# Design review: a minibinder against a YCII-related domain-containing protein

The starting design was an 81-residue minibinder with three helices, set against a YCII-related domain-containing protein from Gammaproteobacteria. All structures and binding changes described here were predicted by computation, and none was observed in an experiment.

Target sequence: MKQYAVVAYDYTDAEAIDRRIAHREAHLEGLRQLARQGHFLSGGAILNEEGKMIGSNAHFLFADRQALDAWLATEPYMTGRVWEDVNIREVRLFDPHG

Starting design: SEEFRKIVASARPILEEAARGGRPSRTLIRIVINVIKAFLQRNFGGGGPISPRQRREKEILEKILPELQRILAAAEEAAAR

Modelled complex:
Amino acid sequence: MKQYAVVAYDYTDAEAIDRRIAHREAHLEGLRQLARQGHFLSGGAILNEEGKMIGSNAHFLFADRQALDAWLATEPYMTGRVWEDVNIREVRLFDPHG
Amino acid sequence: SEEFRKIVASARPILEEAARGGRPSRTLIRIVINVIKAFLQRNFGGGGPISPRQRREKEILEKILPELQRILAAAEEAAAR
């Protein structure tokens, strides 16, 4: 199993926030399912200085990049044009508890 | 197959946004291209006999793939400007 960091920034057009709102529940449910399967490690919104959501960052556990890509291809923020700029890197996360 | 249906569903928003003159995510385009290539290699790379359903699925994806590649090239060119 490999660890991946996904850092995403949203589209900035006037309708982008409406798309994030429209897809939010499906997005969160998908992450809950991944968490139950051990595939979602951590994540949350990236905020601007005013505390508004402008993106997302998350850490995942998948067998390889193809497995991550197969999931991302169905991800509601990807397919719903919420995330515009997405950077994906394999990482080695520090575990402070062991 | 279910995997085929998911792939087509993933490609649809890219194709629709490009047809509207919009800018699909370059990351999503790259991901879907890679998913299609992996599917074609896994299911058809061995060259064995395939069912009529499998042949139809293969033909559809082989038509979609170059369209996605053209959309990606245009999006990468636009981003470089």
């Amino acid at each position: 199993m490999k660890q991946y960091a996904v850092v995403a920034y949203d589209y900035t057009d006037a309708e982008a926030i409406d798309r994030r709102i429209a897809h939010r529940e499906a997005h969160l449910e998908g992450l809950r399912q991944l968490a139950r399967q051990g595939h979602f490690l951590s994540g949350g919104a990236i905020l601007n200085e005013e505390g508004k959501m402008i993106g997302s960052n998350a850490h995942f556990l998948f067998a390889d990049r193809q497995a991550l890509d197969a999931w991302l291809a169905t991800e509601p923020y990807m397919t719903g044009r919420v995330w515009e700029d997405v950077n994906i890197r394999e990482v080695r996360l520090f575990d402070p508890h062991g | 197959s279910e995997e085929f249906r998911k792939i087509v569903a993933s490609a649809r928003p890219i194709l629709e946004e490009a047809a509207r003159g919009g800018r699909p995510s370059r990351t999503l385009i790259r991901i879907v291209i890679n998913v299609i290539k992996a599917f074609l290699q896994r299911n058809f790379g061995g060259g064995g006999p395939i069912s009529p359903r499998q042949r139809r699925e293969k033909e559809i994806l082989e038509k979609i793939l170059p369209e996605l590649q053209r959309i990606l090239a245009a999006a990468e060119e636009a981003a470089a400007r």

The binder met the target with its first two helices and the loop between them. On helix 1, Ser10 hydrogen-bonded to the backbone of target Ala73, Pro13 rested on target Thr79, and Glu17 formed a salt bridge with target Arg81. In the loop, the backbones of Arg23 and Ser25 hydrogen-bonded to target Tyr11, and Ser25 also bonded to the backbone of target Glu84.

On helix 2, Thr27 hydrogen-bonded to the backbone of Val86 in a target strand and, with Leu28, lay against target Met78. Binder Ile31, Val35 and Ala38 followed the target's helical surface from Ala73 to Gln66.

## P13I

Placed in the starting design, P13I seemed highly favorable to predicted binding. Binder position 13, in helix 1, lay against target Thr79 both before and after the mutation, so the gain involved no new partner. Isoleucine may have covered the threonine's methyl group better, and removing a proline probably steadied the helix by restoring a backbone NH. This candidate became the parent sequence, the design on which further mutations were made.

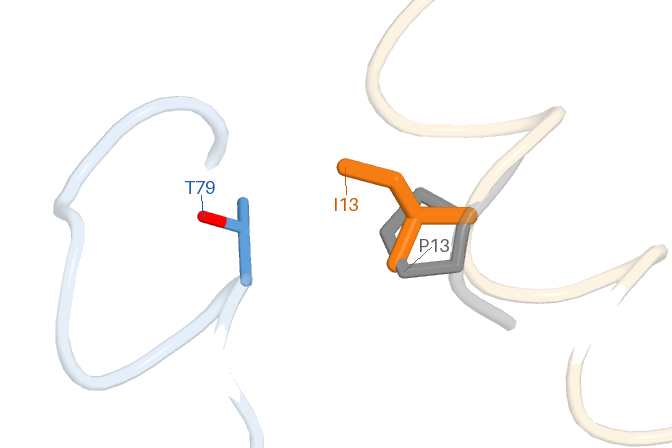
P13I beside target Thr79, with the old side chain in gray, the new one in orange and the target residue in blue. In every panel, a dashed line is a polar contact in that particular model; only those that persist from model to model count as bonds in the text.

## T27K

In terms of modelled binding, T27K made the binder far inferior to the parent sequence. In helix 2, Lys27 kept the threonine's contacts with target Met78 and Val86, including the hydrogen bond to the Val86 backbone, but it brought a positive charge close to target Arg65.

Elsewhere, binder Glu17 lost its salt bridge to target Arg81, binder Arg23 moved its backbone hydrogen bond from target Tyr11 to Arg81, and binder Leu28 reached target Thr79. Charge repulsion and the longer side chain plausibly unsettled the surrounding interface. The mutation was dropped.

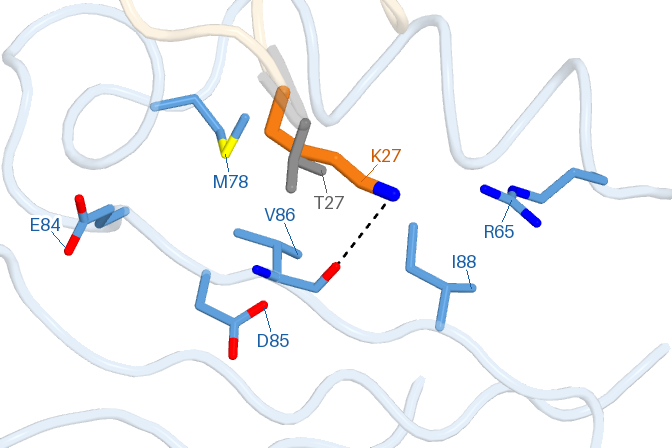
T27K with target Arg65, Met78, Glu84, Asp85, Val86 and Ile88.

## I13E

What I13E did to predicted binding, relative to the parent sequence, was reduce it. Where isoleucine had sat against target Thr79, glutamate only grazed it, and nearby binder Ser10 lost its packing against target Ala73. This suggested that position 13 needed nonpolar contact as well as a residue suited to a helix, since glutamate is comfortable in helices but prefers to keep its charged end in water. Ile13 stayed.

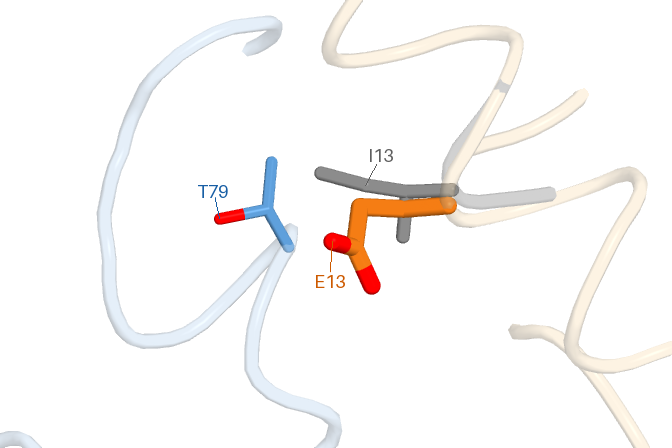
I13E next to target Thr79.

## E17P+L28G

The E17P+L28G candidate was predicted to bind much more loosely than the parent sequence. In helix 1, Pro17 gave up the salt bridge and packing with target Arg81 and found no lasting partner. In helix 2, Gly28 kept only a trace of the leucine's contact with target Met78, and neighboring binder Thr27 also came away from that methionine.

Both mutations removed interacting side chains, and both introduced residues that tend to destabilize helices. Their shares of the loss could not be separated, and neither was kept.

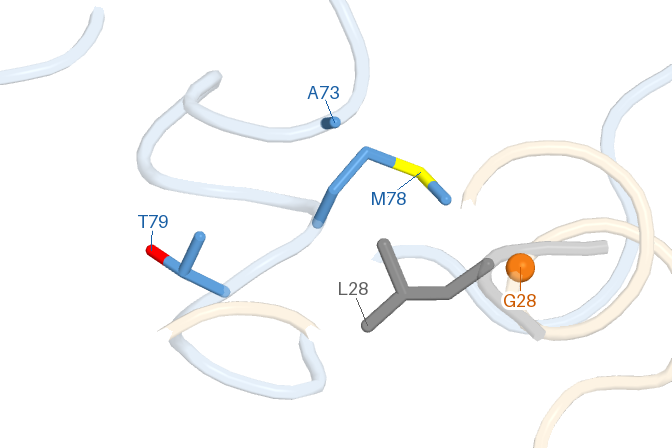
L28G with target Ala73, Met78 and Thr79.

## T27S

Once in the parent sequence, T27S appeared favorable to computed binding. Binder Ser27 retained the hydrogen bond to the backbone of target Val86 and still sat against that residue, but it no longer leaned on target Met78.

Serine has threonine's hydroxyl without its methyl group. The contacts alone did not explain the gain, although a smaller side chain may have let the hydroxyl approach the target strand more comfortably. T27S joined P13I in the parent sequence.

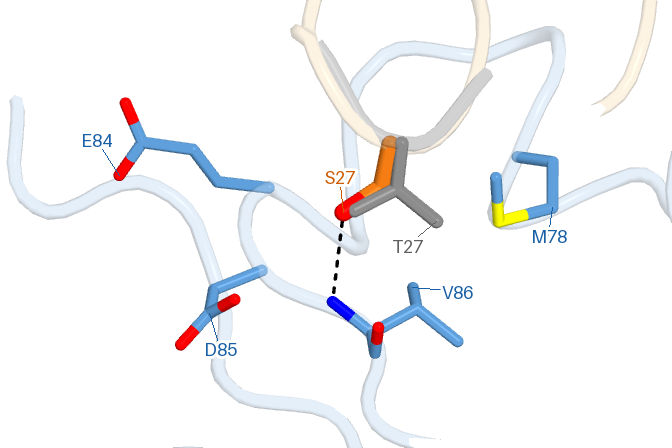
T27S alongside target Met78, Glu84, Asp85 and Val86.

## R53E

For binding the target, R53E was predicted to leave the binder on par with the parent sequence. Position 53 lay in binder helix 3, where neither arginine nor glutamate held a persistent contact with the target. Reversing a charge away from the interface apparently mattered little, and the parent sequence kept Arg53.

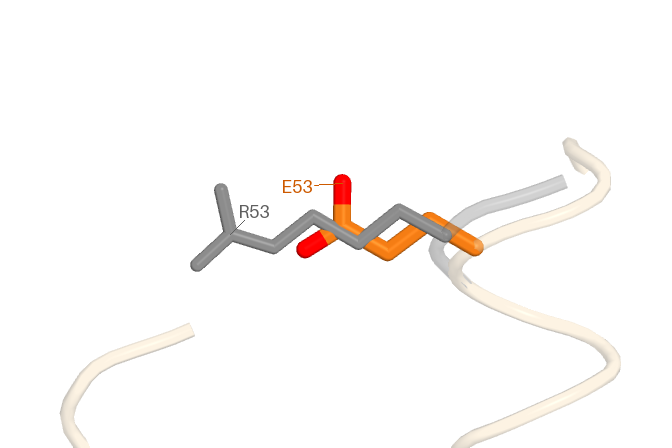
R53E, with no target residue near enough to be drawn.

## K58R

What K58R did to modelled binding was essentially nothing. This helix 3 mutation preserved the positive charge while replacing an amine with a guanidinium group. Arginine can offer more hydrogen bonds than lysine, but neither side chain engaged the target steadily from here. The parent sequence was unchanged.

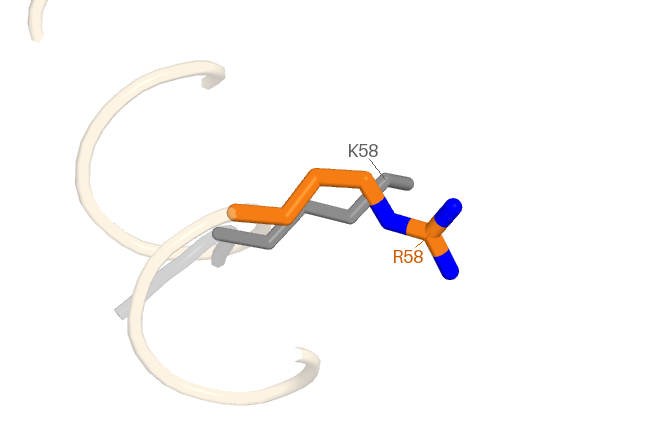
K58R, with no target residue within drawing distance.

## L28E

The prediction for L28E was a looser binder than the parent sequence. In helix 2, Glu28 still lay against target Met78, as leucine had, so no lost contact accounted for the result. The likelier cause was chemical: a carboxylate beside a methionine sheds some of its water without gaining a charged partner, whereas leucine matches that nonpolar surface. Leu28 was retained.

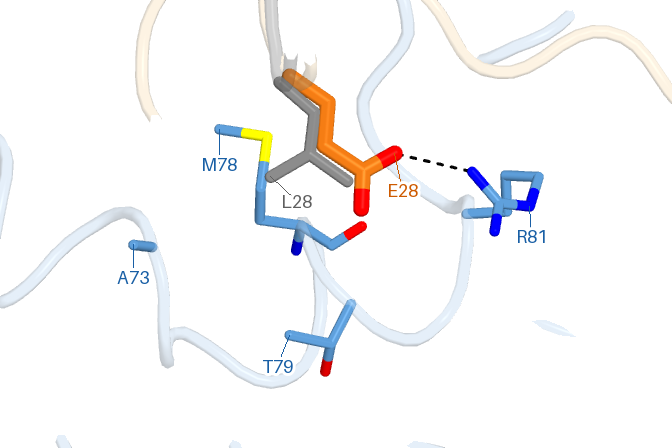
L28E among target Ala73, Met78, Thr79 and Arg81.

## E17Q+S27V

Introduced together into the parent sequence, E17Q+S27V seemed unfavorable to predicted binding. Binder Gln17 stayed against target Arg81 and gained a hydrogen bond to the backbone of target Thr79, but the neutral amide could not keep the salt bridge. Binder Val27 touched target Met78 and Val86 but had no hydroxyl for the Val86 backbone. Binder Leu28 also picked up contact with target Thr79.

The added contacts apparently did not repay the polar interactions given up, though either mutation could have caused most of the decline. The pair was set aside.

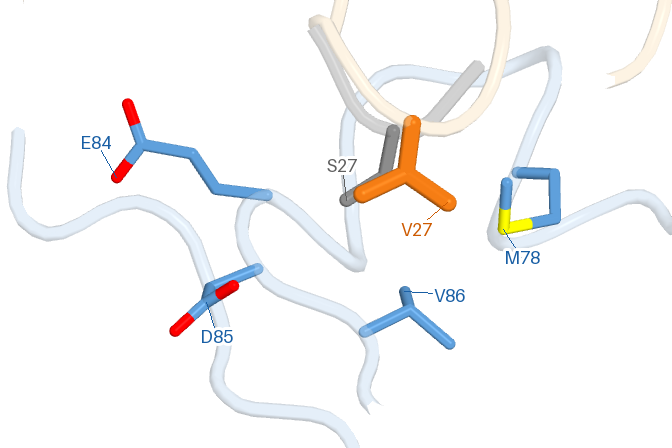
S27V with target Met78, Glu84, Asp85 and Val86.

## V35F

In terms of computed binding, V35F made the binder inferior to the parent sequence. The valine in helix 2 had rested on target Asp69, and phenylalanine extended that contact to Ala70. In and near the binder loop, Arg23 and Arg26 gained interactions with target Glu84, and Ser25 bonded to the backbone of target Trp83.

Against these gains, target Ala73 lost its hydrogen bond from binder Ser10 and its packing with binder Ser10 and Ile31. The bulky ring may have tilted the binder away from the middle of the site. Val35 stayed.

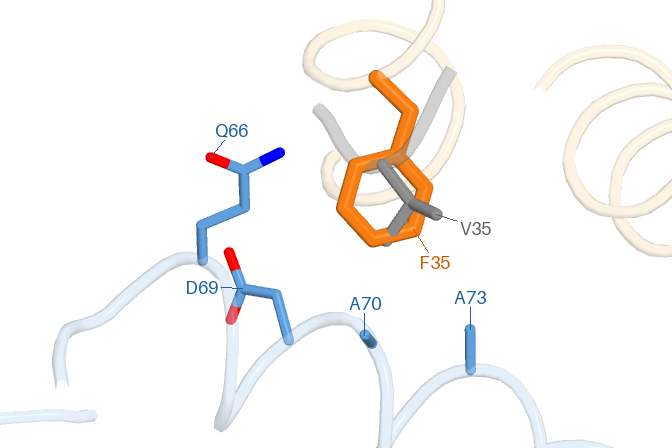
V35F beside target Gln66, Asp69, Ala70 and Ala73.

## A78E

Relative to the parent sequence, A78E did essentially nothing to predicted binding. Binder Ala78 sat near the end of helix 3 without a stable target contact, and glutamate made none either. The added charge was presumably accommodated by solvent. The mutation was not carried forward.

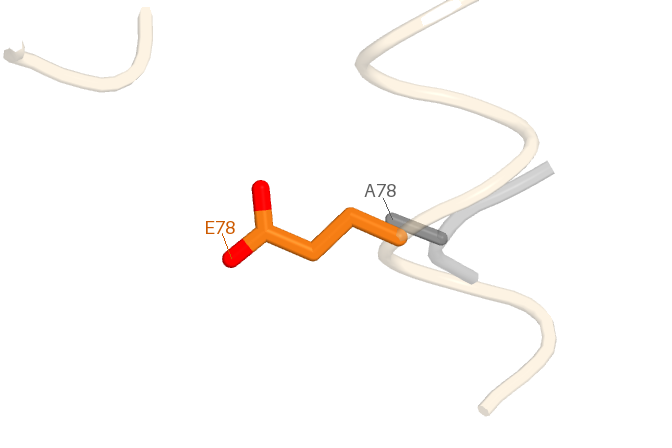
A78E in the binder, with no target residue close enough to appear.

## S27N

The S27N candidate came out as a far looser binder than the parent sequence in the predictions. Binder Asn27 still touched target Val86, but its hydrogen bond moved from the backbone of Val86 to that of target Glu84. Binder Ser25 meanwhile lost its hydrogen bond and packing with Glu84, along with its backbone bond to target Tyr11.

The longer amide seemed to have taken over its neighbor's partner and displaced the binder loop. Being polar was evidently not enough at position 27, where reach also appeared to matter. Ser27 was kept.

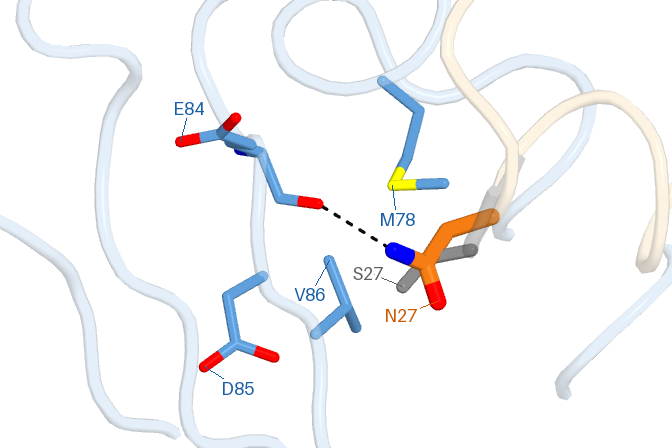
S27N near target Met78, Glu84, Asp85 and Val86.

## S25P

Placed in the parent sequence, S25P appeared strongly unfavorable to modelled binding. In the binder loop, Ser25 had hydrogen-bonded through its backbone to target Tyr11 and had also bonded to the backbone of target Glu84. Pro25 lay against target Tyr11 and Arg81 but made neither bond.

Proline lacks both a backbone NH and a hydroxyl, and its nonpolar contacts were probably a poor substitute for the directional bonds that had positioned the loop. The mutation was discarded.

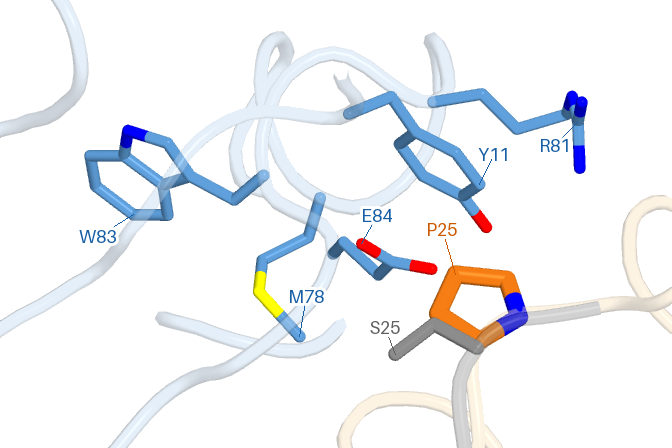
S25P with target Tyr11, Met78, Arg81, Trp83 and Glu84.

## A38S

In expected binding, A38S left the binder level with the parent sequence. At this edge of the helix 2 interface, serine kept the alanine's contact with target Gln66 and added a hydrogen bond to it. Such a peripheral bond may yield little because both partners could otherwise bond to water. The parent sequence retained Ala38.

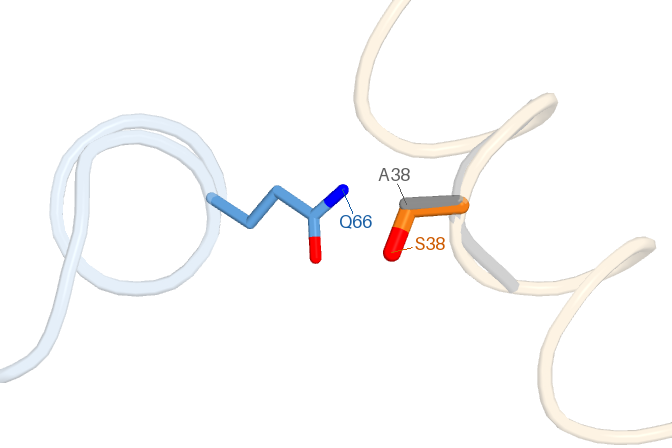
A38S next to target Gln66.

## E17M+I31M

What E17M+I31M did to computed binding, compared with the parent sequence, was reduce it sharply. Binder Met17 remained against target Arg81 without the salt bridge. In helix 2, Met31 kept contact with target Leu72 but exchanged target Asp69 and Ala73 for Met78 and Val86, while binder Val35 gained contact with target Ala70.

The lost charge pair, the shift of position 31 away from Asp69 and Ala73, or both could have been responsible. Neither mutation was tested alone, and neither was adopted.

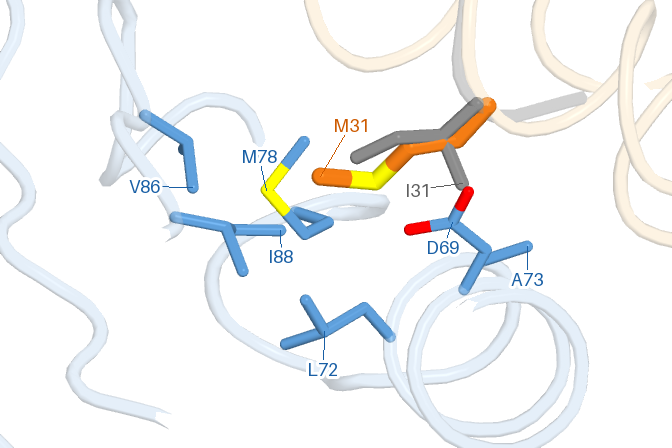
I31M among target Asp69, Leu72, Ala73, Met78, Val86 and Ile88.

## L28F+K37Q

The L28F+K37Q candidate was predicted to bind more tightly than the parent sequence. Both mutations lay in helix 2. Where binder Leu28 had met only target Met78, Phe28 spread across target Ala73, Met78 and Thr79. Binder position 37 had no sustained target contact as either lysine or glutamine. Binder Asn34 gained a hydrogen bond to target Asp69, and binder Ser10 lost its packing against target Ala73 while keeping its hydrogen bond.

Broader coverage by the aromatic ring was a plausible explanation, but no candidate isolated it, and K37Q could have contributed indirectly. Both mutations entered the parent sequence.

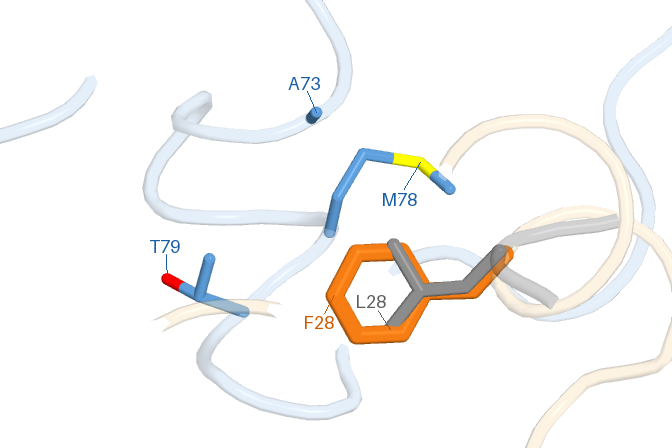
L28F with target Ala73, Met78 and Thr79.

## R53E

Tried again in the updated parent sequence, R53E seemed inconsequential for predicted binding. As before, neither side chain at this helix 3 position had a regular partner on the target, and the changes in helix 2 had apparently given it no new role. Arg53 stayed.

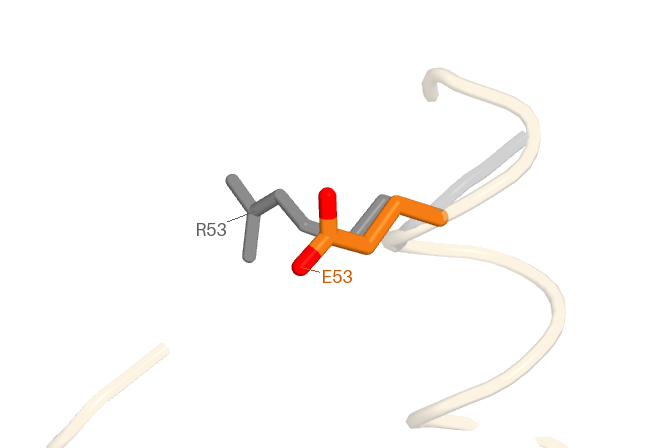
R53E, with no target residue lying close enough to show.

## The resulting design

The best design overall carried P13I+T27S+L28F+K37Q. It was predicted to bind far better than the starting design, and its interface was modelled with confidence.

Final sequence: SEEFRKIVASARIILEEAARGGRPSRSFIRIVINVIQAFLQRNFGGGGPISPRQRREKEILEKILPELQRILAAAEEAAAR

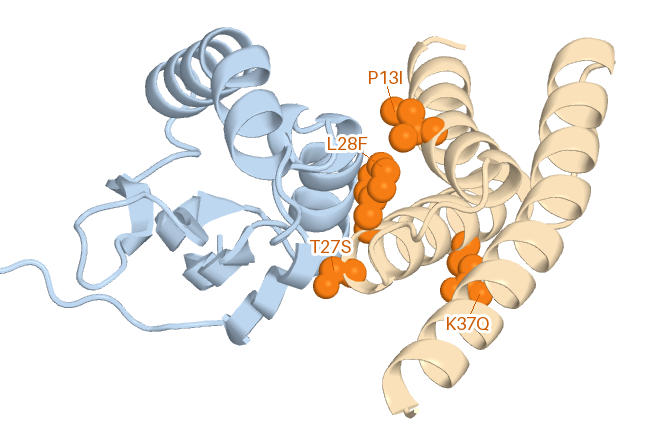
The whole final complex, with the target in pale blue, the binder in pale orange and the side chains that differ from the start as orange spheres.

## What this target wants from a binder

The predictions favored nonpolar cover over target Ala73, Met78 and Thr79, supplied by isoleucine at binder position 13 and a large hydrophobic residue at 28, where phenylalanine did best in company with K37Q. Glutamate was disfavored at both positions. Binder Ile31 and Val35 continued this surface toward target Asp69, and enlarging position 35 to phenylalanine was unfavorable.

Along the target strand from Glu84 to Val86, and at target Tyr11, the predictions favored small hydrogen-bonding residues: serine at binder positions 25 and 27. Proline at 25 and lysine or asparagine at 27 carried large predicted penalties. Binder Glu17 opposite target Arg81 also looked worth preserving, although every candidate that replaced it contained a second mutation.

The helix 3 mutations and the extra hydrogen bond to target Gln66 made little predicted difference. Overall, the predictions favored a close nonpolar fit on the target's helical surface, with the hydrogen bonds to its strand left intact and no positive charge beside its Arg65.